Mutating a minibinder against transcription elongation factor GreAB

The target is transcription elongation factor GreAB from Bacteroidota, possibly a single domain of it.

Target sequence: MKPVISNSDYTTLKSLIVNCPQHLKTKEIGQLMDELNKAEVVTDKKLGNDVIKINSLFEAEDMSSKKKWKLMLTLPGEANLKEQKISVFSPLGVALIGFKKGMTIQWALPGGMKKIRIVDVVNE

Starting binder sequence: MTAEERRRAEILERMRELKRRYGKISDSDFFMMILIANAPLIHKSDEEVQRELEELFAAVAAQ

Predicted starting complex, target first:
């Protein structure tokens, strides 16, 4: 499954990754570059309102506990864990950007598979 | 072990200490918090890492 990403987000993210100093690059930044290379890029107007993008407010459900997490996806410099504003370079951010309400994302952890469902997306 | 892997392990250990302190954090919530926090903190100072993690744990425990 490939992400659908707006032209403006695609440009912003590519610039951030290309301009990131090598010593600051992480495996998540490399993963995001790979996802961008696979992405379907659409105009901002054509991106659905239910797609997670930079600055989306979204609700993710942990499918094992059924707990819902209300989070905002942000640029790295705008992240604030206290306010549950997560960086696009976080493990969760990289996995969710460009996916939409109703989709399920799996993440392999040492304790087993973590499944997260996107239950709501609010875009400005 | 690479420098990135070592730093991730250090941050994870700080998170385990906080999980023990906050008693109310389930294993499921803890794994979600790892997915939110770990990579963005790698390049921050130890003081900033500790402060941001304490803020995250306090916010989740208050839910």
């Amino acid at each position: 499954m490939k992400p659908v990403i707006s032209n403006s987000d695609y440009t912003t993210l590519k610039s951030l990754i290309v301009n990131c100093p090598q010593h600051l690059k992480t495996k998540e930044i490399g993963q995001l570059m790979d996802e961008l290379n696979k992405a379907e890029v659409v105009t901002d107007k054509k991106l659905g309102n239910d797609v997670i993008k930079i600055n989306s407010l979204f609700e993710a459900e942990d499918m094992s506990s059924k707990k819902k997490w209300k989070l905002m996806l942000t640029l790295p410099g705008e992240a604030n864990l206290k306010e549950q504003k997560i960086s696009v370079f976080s493990p969760l951010g990289v996995a969710l950007i460009g996916f939409k309400k109703g989709m399920t994302i799996q993440w392999a952890l040492p304790g087993g598979m973590k499944k997260i469902r996107i239950v709501d997306v609010v875009n400005e | 072990m690479t420098a990135e892997e070592r730093r991730r392990a250090e941050i994870l250990e700080r998170m385990r200490e906080l999980k023990r302190r906050y008693g109310k954090i389930s294993d499921s919530d803890f794994f979600m918090m790892i997915l939110i926090a770990n990579a963005p903190l790698i390049h921050k100072s130890d003081e900033e890492v500790q402060r941001e993690l304490e803020e995250l744990f306090a916010a989740v425990a208050a839910q």

All the structures and binding outcomes below are computed, and none has been measured.

The first design carries M32W, which is predicted to impair binding severely. In the starting binder, M32 on helix 2 rests against the target's W69 and I116. With tryptophan there, the binder has no reliable placement. Methionine is slim and flexible, so a rigid double ring is probably too bulky for this space.

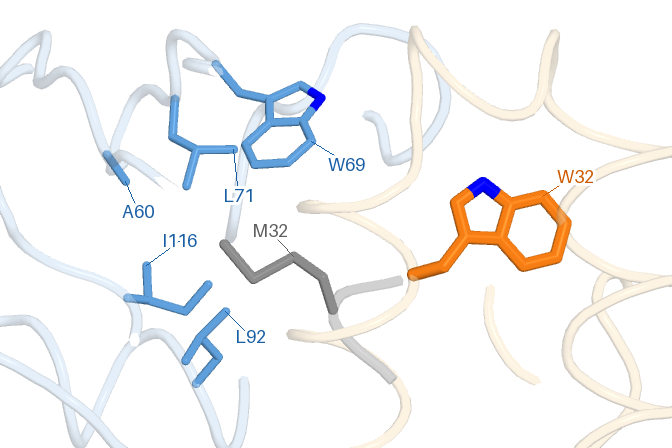
M32W beside target W69, L71, L92 and I116, with the old side chain gray, the new one orange and target residues blue. Only one of the repeated predictions is pictured each time, with dashes for its possible hydrogen bonds; a bond that most other predictions lack is treated as absent in the text.

R8P+L56F is predicted to impair binding relative to the starting design. On helix 1, R8 lies against target K27 and forms a salt bridge with target E28. Proline gives up both, and binder E4 also loses its hold on target T26 and K27. Position 56, on helix 3, touches target L81 before and after. The lost contacts point toward proline, which tends to disrupt helices, but this design cannot separate the two mutations.

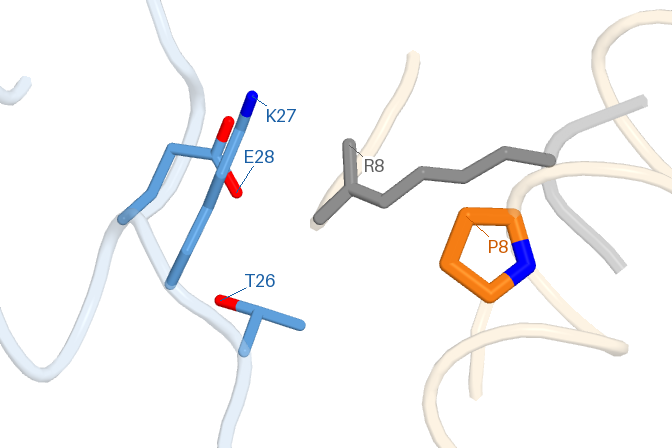
R8P with target T26, K27 and E28.

E52R leaves predicted binding about the same. Glutamate and arginine both merely graze target L81 from helix 3, so the reversed charge seems to have little to act on. The starting binder remains the best design so far.

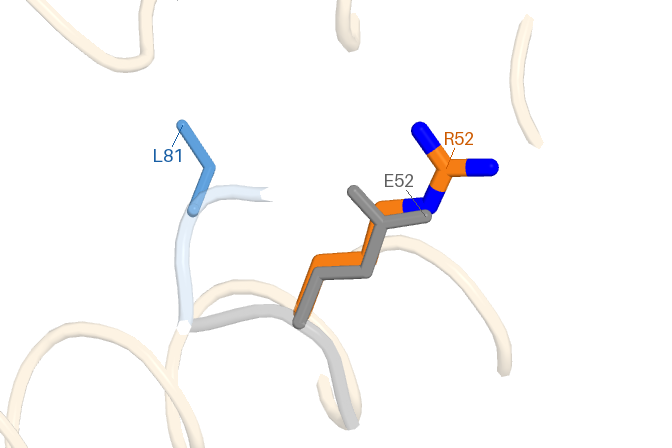
E52R near target L81.

With A39G+L56F, binding is predicted to improve, and both mutations are carried forward. Loop residue A39 sits against target E28 and P91, whereas glycine only brushes them. F56 keeps leucine's contact with target L81. Elsewhere, binder I36 reaches target L92 and binder I42 reaches target T26. Glycine may let the loop settle differently, or the aromatic ring may cover the target's leucine better, but the gain belongs to the pair.

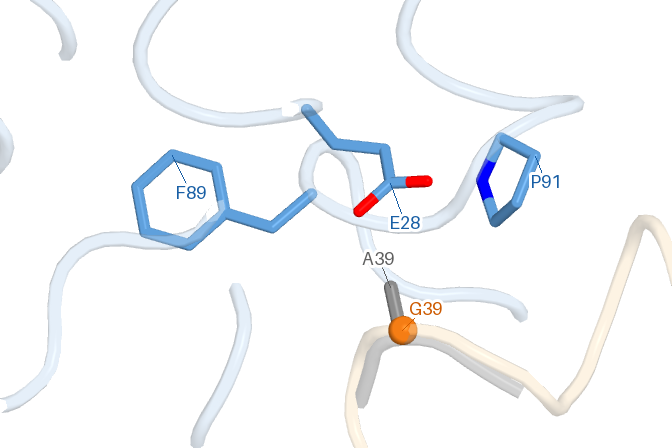
A39G with target E28, F89 and P91.

I36N, made on this new background, is predicted to impair binding greatly. From helix 2, I36 nestles among target W69, L71, I86 and L92, and the mutant yields no trustworthy complex. Asparagine is short, and its amide may be unable to cover this hydrophobic patch or find hydrogen-bond partners there.

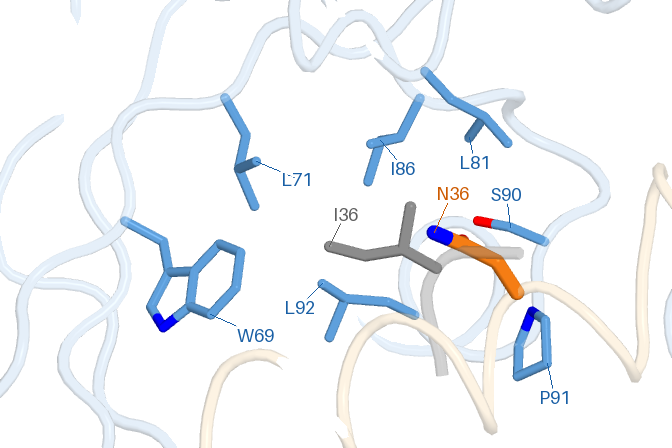
I36N, overlaid on the earlier design's pose, among target W69, L71, I86 and L92.

Q63L is also predicted to impair binding sharply. The binder's last residue, Q63, hydrogen-bonds to target K67, which a leucine side chain cannot do, and the mutant's position on the target becomes uncertain. Losing a bond at the chain's tip does not readily explain so large an effect.

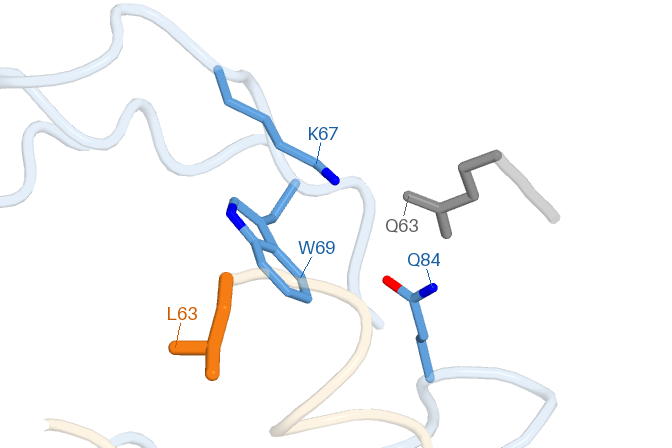
Q63L, overlaid on the earlier design's pose, with target K67, W69 and Q84.

G23P is predicted to improve binding and joins the best design so far. Neither residue makes lasting contact with the target, so the contacts offer no explanation. Proline restricts the backbone far more than glycine does, and it may steady the loop leading into helix 2.

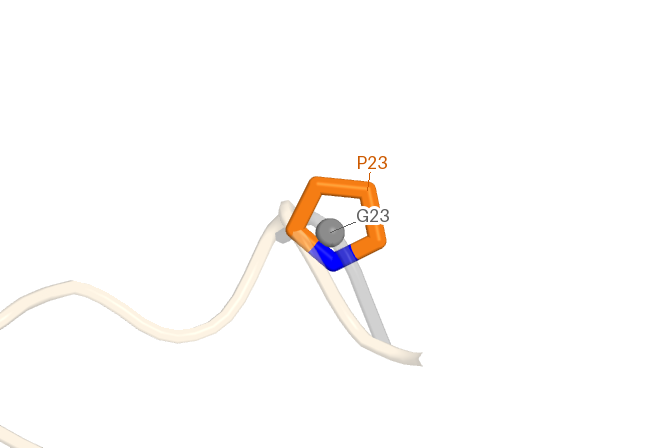
G23P, with no target residue close enough to be drawn.

N38M is predicted to improve binding further and is kept. In the loop after helix 2, N38 only skims target E28 and P91, while methionine settles against P91, plausibly because its nonpolar chain suits the proline ring. Nearby contacts shift too. Binder M32, A37 and P40 pick up target D62, L81 and F89 respectively, while binder M32 and I36 leave target L92 and binder L41 leaves target L81.

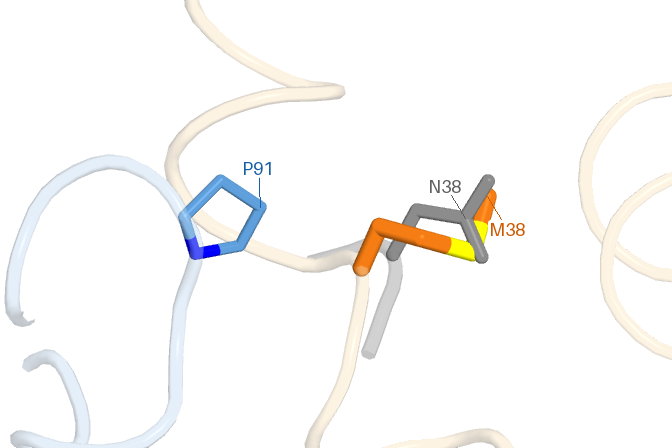
N38M beside target P91.

I36E makes little difference to predicted binding and is not kept. Glutamate still lies against target W69 and I86, though not L71, and binder E55 gains a salt bridge with target K82. Polarity alone therefore cannot explain the I36N result. Glutamate's longer chain may pack while holding its charge toward solvent, or the mutations adopted since then may make the site more forgiving.

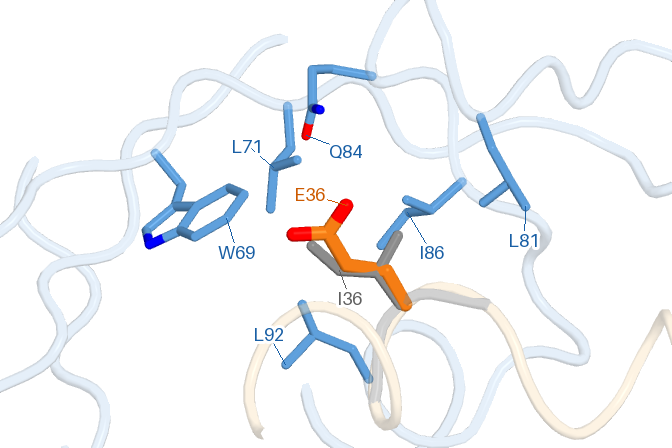
I36E among target W69, L71, I86 and L92.

M38P is predicted to impair binding. Methionine's contact with target P91 disappears, proline finds no steady partner, and binder A37 comes away from target L81. This supports the idea that position 38 needs reach, although proline may also strain the loop.

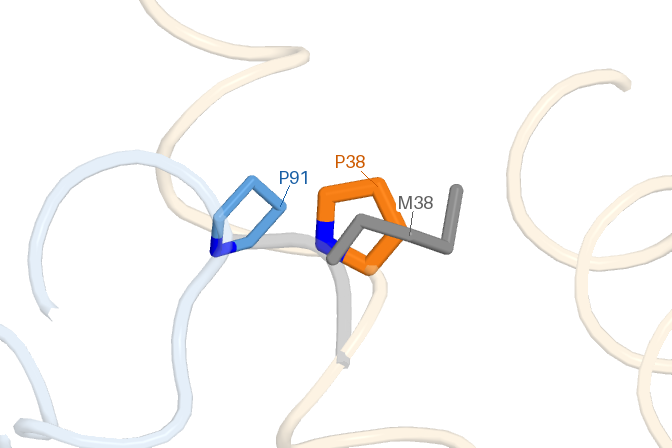
M38P near target P91.

For D29H+P40R, the prediction is severely impaired binding. On helix 2, histidine stays against target K67 and W69 but lacks aspartate's salt bridge to K67. In the loop, P40 lies on target S87, F89 and S90. Arginine keeps only S87 of these, adding target A79 and a hydrogen bond to the backbone of target P76. The missing charge pair, the altered loop or both could be responsible.

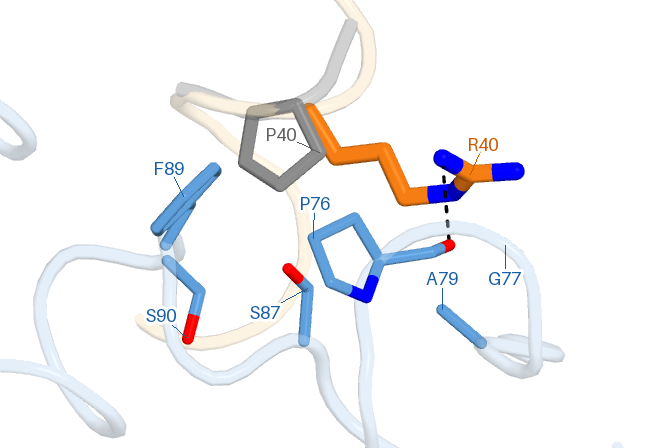
P40R with target P76, A79, S87, F89 and S90.

The reversion F56L leaves predicted binding essentially unchanged, so F56 stays. Either side chain meets target L81. This suggests that A39G supplied much of the earlier gain and R8P the earlier loss, though the background has since changed.

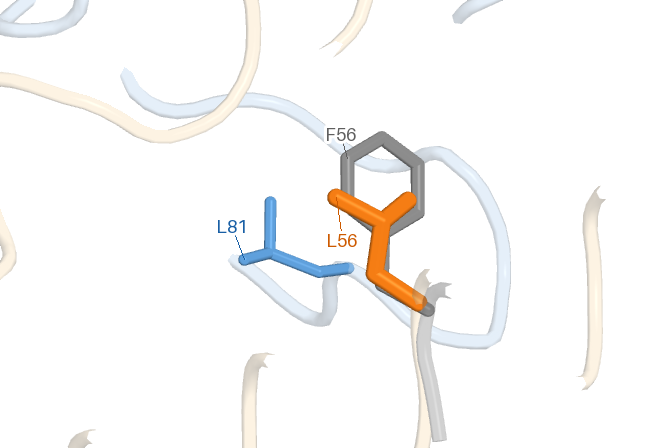
F56L beside target L81.

M38P+F56L is predicted to impair binding. L56 still touches target L81, but position 38 again loses target P91. Binder S28 also loses its hydrogen bond to target S64, and binder I36 leaves target W69. Both mutations have been tried alone on this background, and those results implicate M38P.

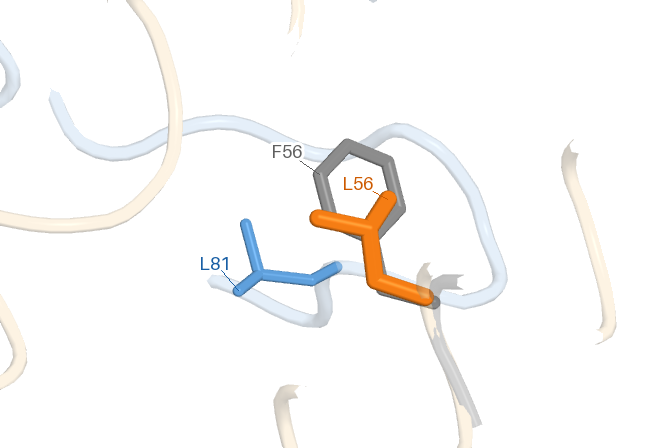
F56L in the M38P+F56L design, with target L81.

With L35Y, predicted binding holds steady, and the mutation is not adopted. On helix 2, leucine rests on target W107, whereas tyrosine meets target P91, L109 and K114. Both keep a backbone-to-backbone hydrogen bond with target L92, which needs no particular side chain and may explain the tolerance.

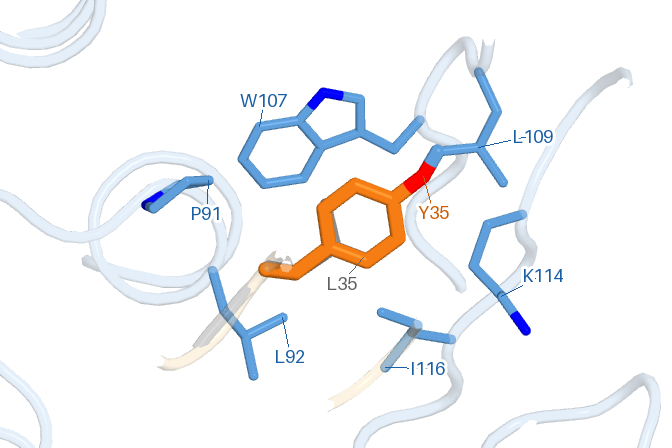
L35Y among target P91, L92, W107, L109 and K114.

M33P+E55Y is predicted to impair binding. M33 leans on target W69, and proline loses that contact, while position 55 on helix 3 touches target K82 either way. Binder F31 shifts off target L109, and binder S28 loses its bond to target S64. Proline lacks the backbone hydrogen that a helix relies on, so a distorted helix 2 is plausible, but neither mutation is tested alone.

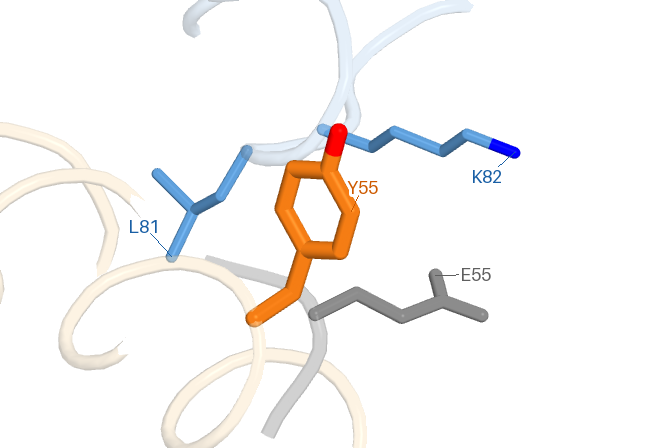
E55Y with target L81 and K82.

A59L has no clear effect on predicted binding and is left out. Alanine on helix 3 already touches target K82. Leucine also reaches target Q84, to which binder Q63 now hydrogen-bonds. These added contacts with a polar side chain appear to be worth little.

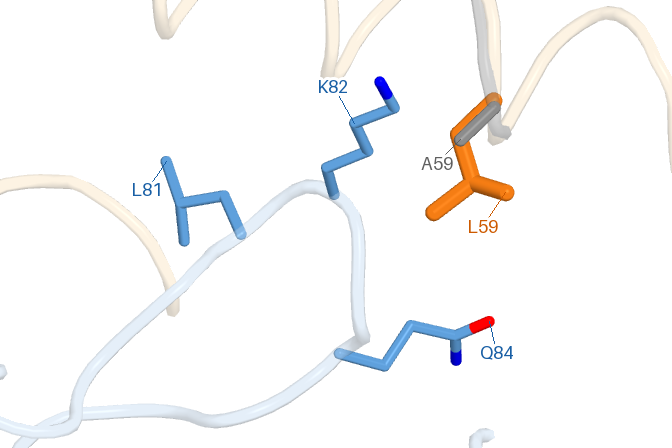
A59L with target L81, K82 and Q84.

The best design overall is G23P+N38M+A39G+L56F. It is predicted to bind far better than the starting binder, and its interface is modelled with confidence.

Final sequence: MTAEERRRAEILERMRELKRRYPKISDSDFFMMILIAMGPLIHKSDEEVQRELEEFFAAVAAQ

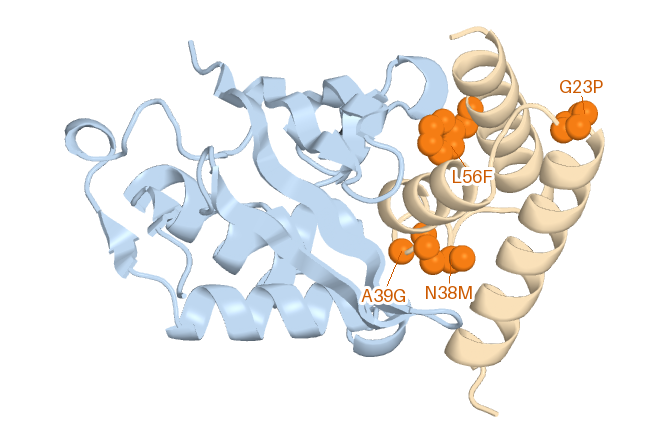
The whole final complex, with the target pale blue, the binder pale orange and the side chains that differ from the start as orange spheres.

For this target, the predictions favor a binder whose helix 2 lays nonpolar side chains (M32, M33 and I36) around target W69 and the nearby L71, I86 and I116. Position 32 prefers flexible methionine to tryptophan, and position 36 tolerates glutamate in one background but not asparagine in another. Position 35 accepts leucine or tyrosine, with its backbone bonded to target L92. Polar contacts accompany this core: binder S28 with target D62, S64 and K114, acidic binder D29 with target K67, and basic binder R8 with target E28.

In the binder's loops, the predictions favor proline at 23, methionine at 38 reaching target P91, and probably glycine at 39. Leucine or phenylalanine at 56 serves against target L81, while the changes at binder positions 52 and 59 add little. The predictions argue against leucine in place of Q63, proline at 38, and replacing D29 and P40 together. Proline at helical positions 8 and 33 also looks unfavorable, though that evidence comes from paired mutations.